User: The target is a DUF6799 domain-containing protein from Verrucomicrobiaceae.

Target sequence: MKTPISKTGQLLIAILAASMSLAVAKDGVAMKDGKVVTVKDGNKTELTDEATLKDGTKVMKDGRVVSPDGTKWSLKNGEMIDWDGKFSVHFVMDGVVRKDGKIWLIKAGEKSEVSGETTLTDGTKVQADGNVVSKENKKWEMDDGDAILSDGRPVVEGSIVGWGEKPLLTDDCSGTLLKSDKSFPNGNKVQPDGTILFSDGNKGKIKDLDVIQEGGTYLPAIK

Starting binder: MLDFTDEELREARRIYSRGNYEELKEYIKRLRRERGLDDEDDEEADEEEAFFAWRELSKEARRRR

The two are predicted to dock like this:
Amino acid sequence: MKTPISKTGQLLIAILAASMSLAVAKDGVAMKDGKVVTVKDGNKTELTDEATLKDGTKVMKDGRVVSPDGTKWSLKNGEMIDWDGKFSVHFVMDGVVRKDGKIWLIKAGEKSEVSGETTLTDGTKVQADGNVVSKENKKWEMDDGDAILSDGRPVVEGSIVGWGEKPLLTDDCSGTLLKSDKSFPNGNKVQPDGTILFSDGNKGKIKDLDVIQEGGTYLPAIK
Amino acid sequence: MLDFTDEELREARRIYSRGNYEELKEYIKRLRRERGLDDEDDEEADEEEAFFAWRELSKEARRRR
């Protein structure tokens, strides 16, 4: 029988937490405004020749990517591959995010700090201190890493957001592709291919900017 | 948000620990009805209250040891 987690395990957890809290901006390759850029220590340089990442991923200046398993695809705006080959999407969707204790408005991929109050298209009001009044006049507070899309749908840790027909598991104003089935407390399930299995037995397919909340409630994007 | 009494919070925690979101939503709907806070049967409002309650309980669970 394994010994229980003890002082050594606690120390490892503390070291990981401290490392994450002190993390600097990731270096890698990103699509920004139609151009592939390399990011190194915050400096962005347009890619001029094919880049090969540590895992063997190849990225071309026109955004074409060849993954180590041979899969070919293209980077879209907001997408990034770090130098270890890990894919992510930094939130560029219209809405607000809370990051580093500040509220940021995202409009057409551009961030600006909210200094007072902003009102989303459904009437949701978001204040610079993170306090929110929903369209139903319910008050709540955004935590760091939370987002609210421009139509008022909240995106918190553990939500799924549709990035095209691909399900992103969201955390900290970013998303990574869902890698295995995710079951939700209301009985809904989402599969990596974007299939939604509803608790009533019906099926759906995740679409761009659909949200599945932490509790499993499906909030489809409004046209 | 719905303010829970100590007893109500203990029940909400038990429901959360069972992982049953629909059960929590029904519990909150009953509490709102009992308190006269539900001006109408509004599924969107019920869903909103359940979302906030579940979120607060999940945050609490992440902080606990």

Model: All structures and binding effects here are computed, so they are plausible guesses rather than measurements.

User: Would the binder swap F51→W compromise its hold on the target?

Model: Yes, likely severely. F51, on the binder's third helix, packs against target P154, V156 and Q213. With tryptophan, no reliable complex emerges, perhaps because the larger ring fits poorly in this parent's arrangement.

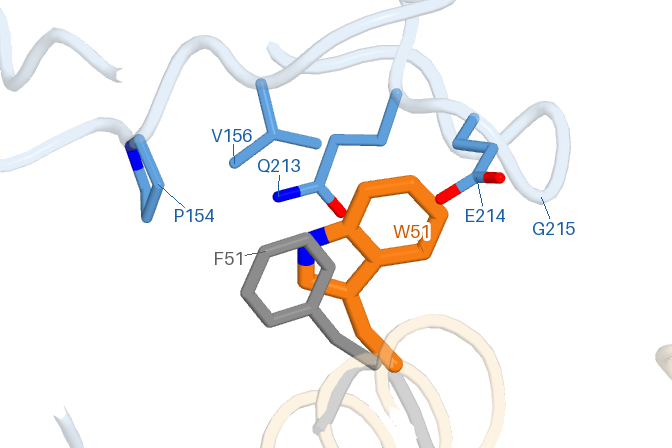
F51→W overlaid on the parent's pose near target P154, V156 and Q213, with the old side chain gray, the new orange and the target blue. Dashes in these pictures mark polar contacts in a single prediction; a bond that most other predictions lack is treated as absent in the text.

User: Would a variant with Y21→L, E48→L, F52→K and R62→Q be preferred over the parent?

Model: No, the parent is predicted to bind far better. The swaps remove rings lying against target P185 and W140, a hydrogen bond to target S134, and salt bridges to target E157 and E214. The placement becomes uncertain, and no single swap can be blamed.

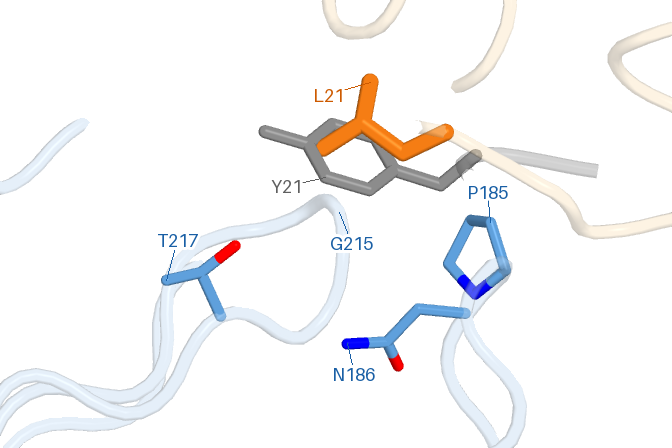
Y21→L beside target P185, N186 and G215.

User: Do N20→D, E48→F, R55→E and K59→Y make a weaker binder?

Model: Yes, much weaker in the prediction, with no settled pose. Binder R55 pairs with target D143 and D146, and binder K59 with D143. Removing both positive charges and putting an acid there plausibly turns attraction into repulsion, though the other swaps may contribute.

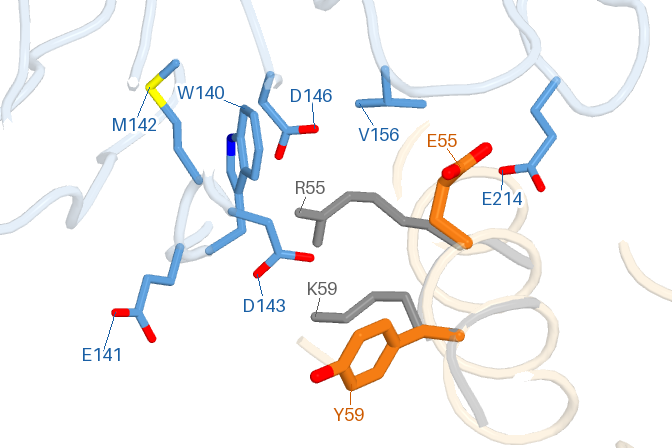
R55→E and K59→Y on the parent's pose, near target W140, D143 and D146.

User: Would E22→D, R32→E, E48→R and E49→Q loosen the hold?

Model: Yes, probably by a lot, and the docking becomes unreliable. R32→E removes a like charge near target K138, but E48→R adds another, while E49→Q gives up a salt bridge to that lysine.

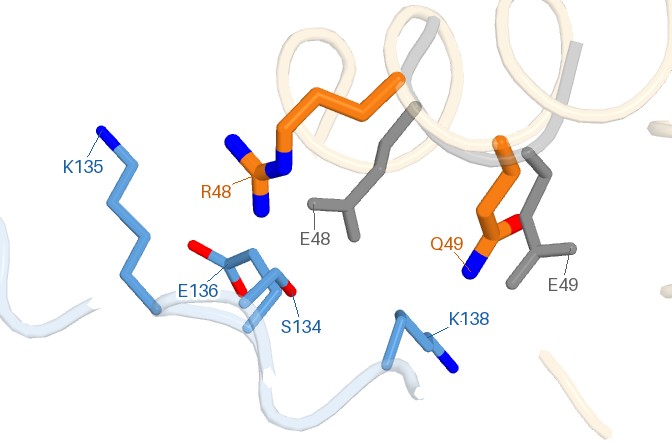
E48→R and E49→Q on the parent's pose, near target S134, E136 and K138.

User: Would Y21→K alone engage the target better?

Model: No, the parent is expected to do far better, and the variant has no convincing placement. Y21, on the binder's second helix, packs against target P185, N186 and G215 and makes a backbone-to-backbone hydrogen bond with P185. Lysine could also make that bond, so the ring's packing is probably what is missed.

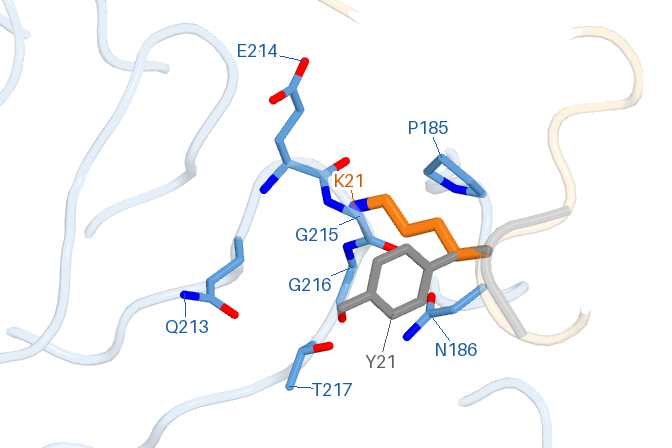
Y21→K on the parent's pose, beside target P185, N186 and G215.

User: Is the binder weaker with E22→Q, E44→L, E48→Q and F51→Y?

Model: Yes, the model makes it far weaker and cannot place it confidently. Binder E44 can no longer pair with target K135, and tyrosine brings a hydroxyl toward the nonpolar target residues P154 and V156. Either could matter.

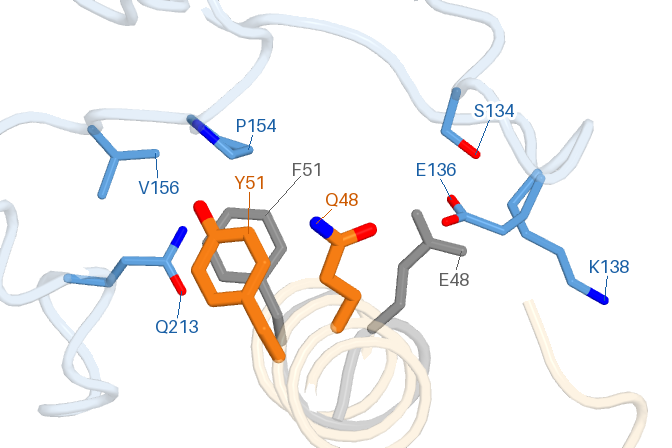
F51→Y and E48→Q near target E136, K138, P154 and V156.

User: Would F52→H compromise the hold?

Model: Yes, likely badly. Binder F52 rests against target K138 and W140. Histidine is smaller and more polar, so it presumably covers that surface less well, and no dependable pose remains.

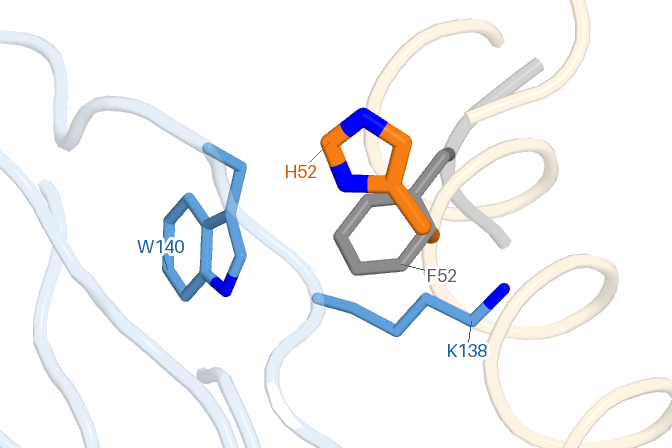
F52→H beside target K138 and W140.

User: Would G19→Y be preferred?

Model: No, the parent is computed to bind far better, and the variant's position is unresolved. G19, in a binder loop, only grazes target P185, so contacts explain little. The loop may need glycine's small size or backbone freedom.

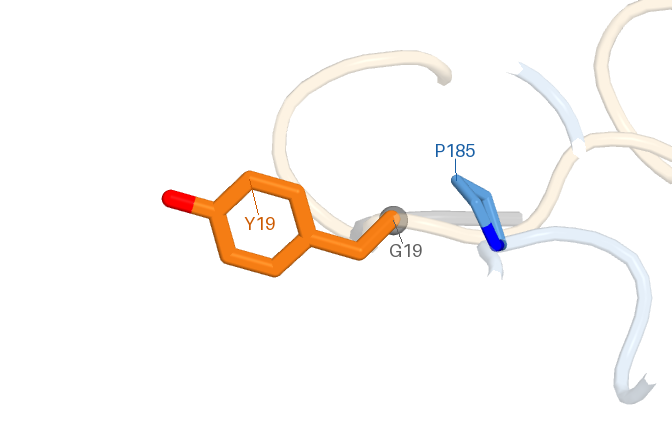
G19→Y on the parent's pose, near target P185.

User: Do Y21→E, E22→V, F52→A and R62→K weaken binding?

Model: Yes, greatly, according to the prediction, which finds no clear binding mode. Lysine keeps the charge at binder position 62, but the rings at 21 and 52 both go, and replacing either alone is already costly.

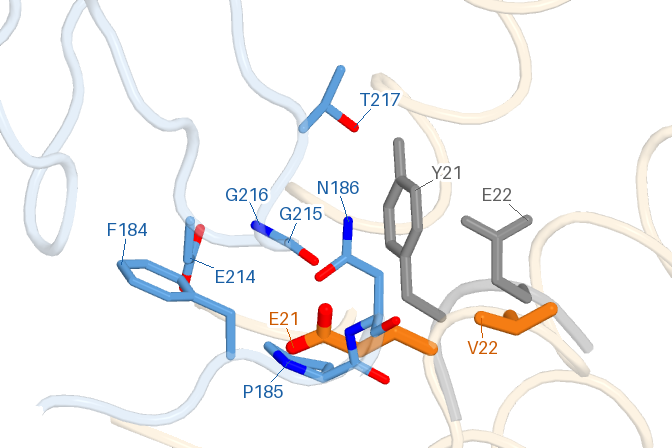
Y21→E and E22→V on the parent's pose, near target P185 and N186.

User: Would M1→L, R32→F, F51→W and S58→T hurt the hold?

Model: Yes, it probably weakens, again without a trustworthy pose. The swaps remove a like charge near target K138, enlarge the ring facing target P154, and alter the serine bonded to target E214. The drop is milder than with F51→W alone, for reasons the contacts don't reveal.

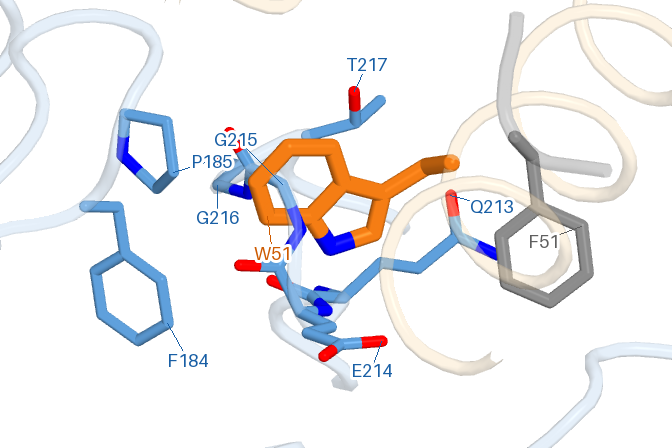
F51→W on the parent's pose, near target Q213, E214 and G215.

User: Would E44→S, A45→W, E48→F and F51→W be preferred over the parent?

Model: Yes, this variant is predicted to bind far better and becomes the parent. The pose shifts. Binder S44 hydrogen-bonds to target K138, replacing a glutamate that paired with target K135 but sat near the like charge of E136. Binder W45 packs against target N137 and K138, where alanine made no steady contact. Binder F48 trades a hydrogen bond to target S134 for packing on K138 and W140. Binder W51 reaches target W140, P154 and Q213 and hydrogen-bonds to E214.

Aromatic rings suit tryptophan and the long carbon chain of lysine, which may outweigh losing binder E49's salt bridge and S58's hydrogen bond. No swap earns the credit individually, and W51, harmful alone, seems to depend on its neighbors.

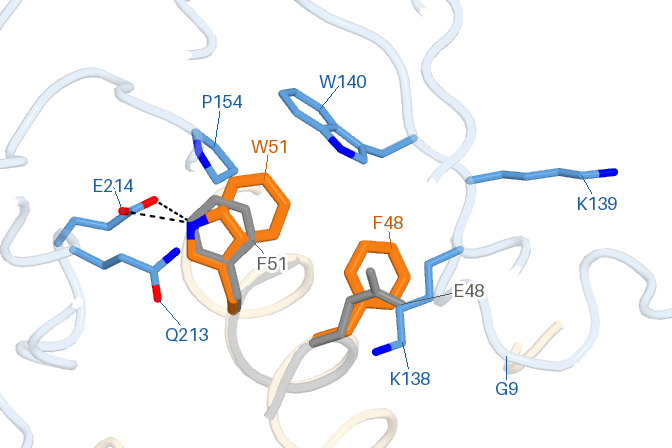
F51→W and E48→F near target K138, W140, P154 and E214, with the old binder laid onto the new pose.

User: Do L2→P, E22→F, F48→A and F52→W make this parent weaker?

Model: Yes, it is expected to be far weaker, with no stable placement. Binder F48 and F52 both touch target W140. Removing one ring and enlarging the other may spoil that fit, though the remaining swaps cloud the cause.

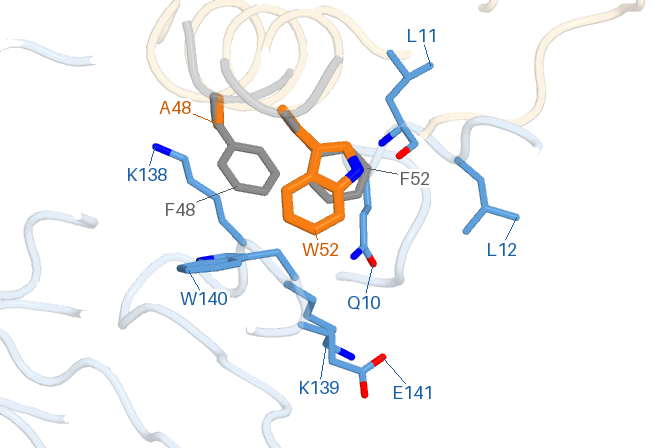
F52→W and F48→A on the parent's pose, near target K138 and W140.

User: Would L2→A, S44→N, F52→M and R55→Q compromise the hold?

Model: Yes, likely heavily, leaving the pose in doubt. Binder R55 packs on target W140 and V156, bonds to E141's backbone, and pairs with D143 and D146. Glutamine cannot form those salt bridges, and methionine removes a ring from beside target W140.

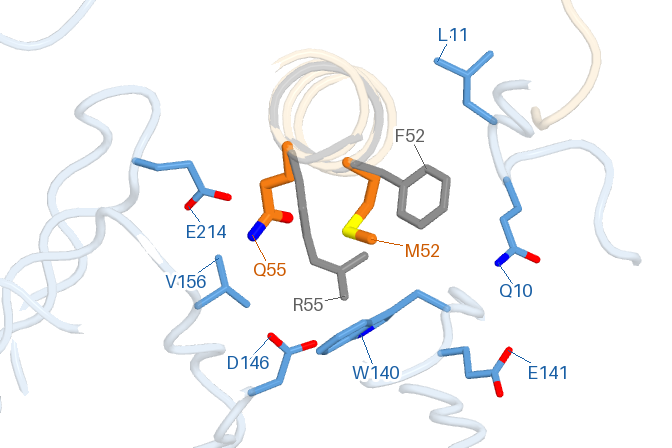
R55→Q and F52→M on the parent's pose, near target W140, E141 and D146.

User: Would E22→P engage the target better?

Model: Yes, it is modelled to bind better and is carried forward as the parent. Glutamate, on the binder's second helix, only brushes target P185 and N186, whereas proline packs against N186. The pose shifts, restoring the hydrogen bond from binder S58 and the salt bridge from binder R62 to target E214. Proline's rigidity may steady this part of the binder.

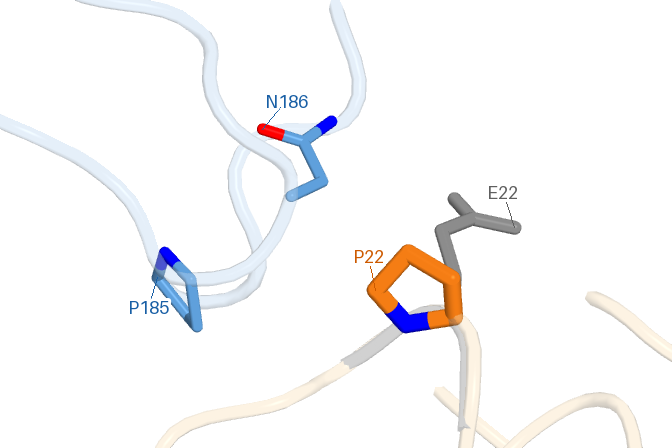
E22→P beside target P185 and N186.

User: Does N20→F make a weaker binder?

Model: Yes, far weaker by prediction, with no credible pose. N20, in a binder loop, scarcely meets target P185, so lost contacts don't explain it. A bulky ring might disturb the loop leading into Y21.

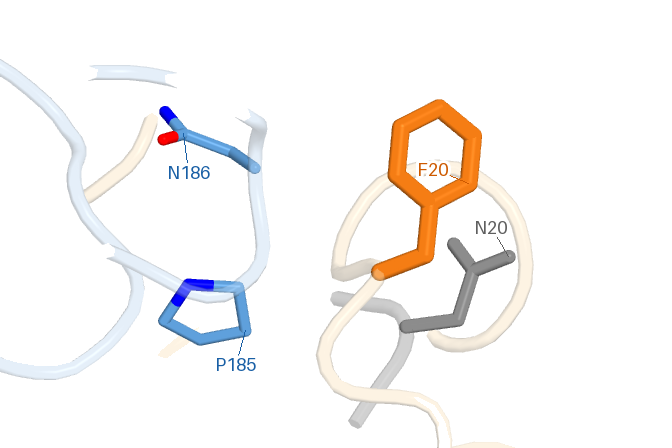
N20→F on the parent's pose, near target P185 and N186.

User: Would M1→N, E47→G, W51→N and R62→I loosen the hold?

Model: Yes, probably sharply, and the complex is no longer well defined. The swaps remove binder E47's hydrogen bond to target T217, the large ring against target W140, P154, V156 and Q213, and the salt bridges to target E157 and E214. Glycine may also destabilize the helix.

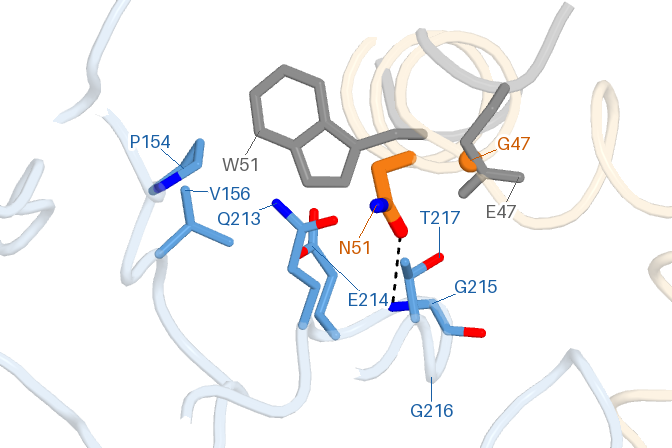
W51→N and E47→G near target P154, V156, Q213 and T217.

User: Would S44→Q, W45→R, F52→V and R55→H be preferred?

Model: No, the parent is predicted to bind far better. Binder Q44 and R45 make no steady contact, where serine and tryptophan engaged target K138. Binder V52 still touches target W140 and adds K138. Binder H55 keeps its packing and bonds to target E214, but lacks arginine's salt bridges to D143 and D146. Binder K59 takes over the bond to target E141's backbone, yet the gains apparently fall short.

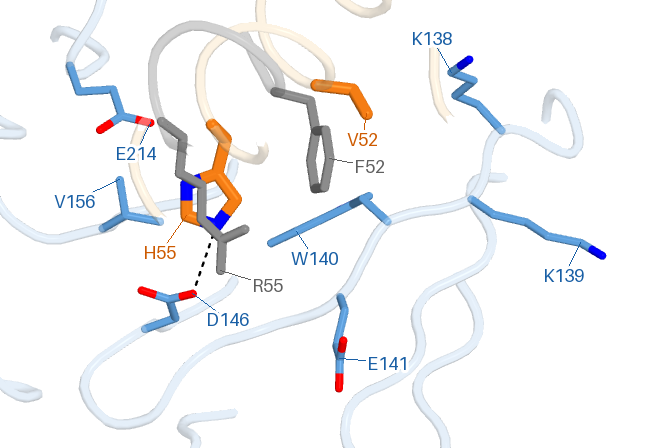
R55→H and F52→V near target K138, W140, D146 and E214.

User: Which design is best overall?

Model: The one carrying E22→P, E44→S, A45→W, E48→F and F51→W. It is predicted to bind far better than the starting binder, with a confidently modelled interface.

Final binder: MLDFTDEELREARRIYSRGNYPELKEYIKRLRRERGLDDEDDESWDEFEAWFAWRELSKEARRRR

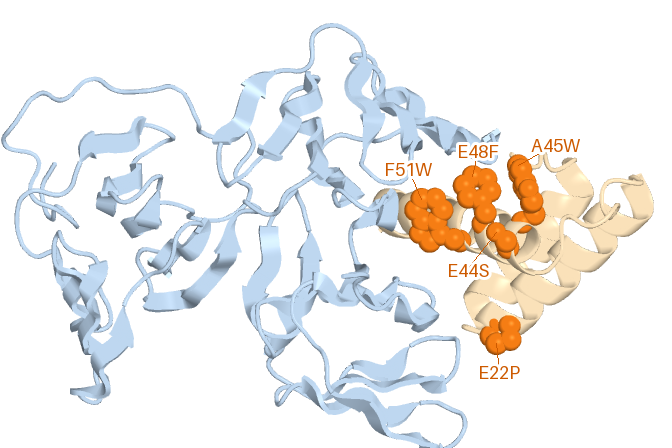
The whole final complex, with the target pale blue, the binder pale orange and the changed side chains as orange spheres.

User: What does this target want from a binder?

Model: The predictions favor an aromatic face on the binder's third helix, with W45, F48, W51 and F52 covering target N137, K138, W140, P154 and V156. Alongside it, they favor positive side chains: binder R55 and K59 at target D143, R55 also at D146, and R62 at E157 and E214. Binder S44, E47 and S58 supply hydrogen bonds to target K138, T217 and E214. Around target P185 and N186, the preferred design uses the rings of Y21 and W54 and a compact P22.

The predictions disfavor lysine at binder position 21, histidine at 52, bulky rings at 19 or 20, and tryptophan at 51 without accompanying swaps. Losing the positive charge at 55 also looks risky, although that evidence comes only from combined swaps.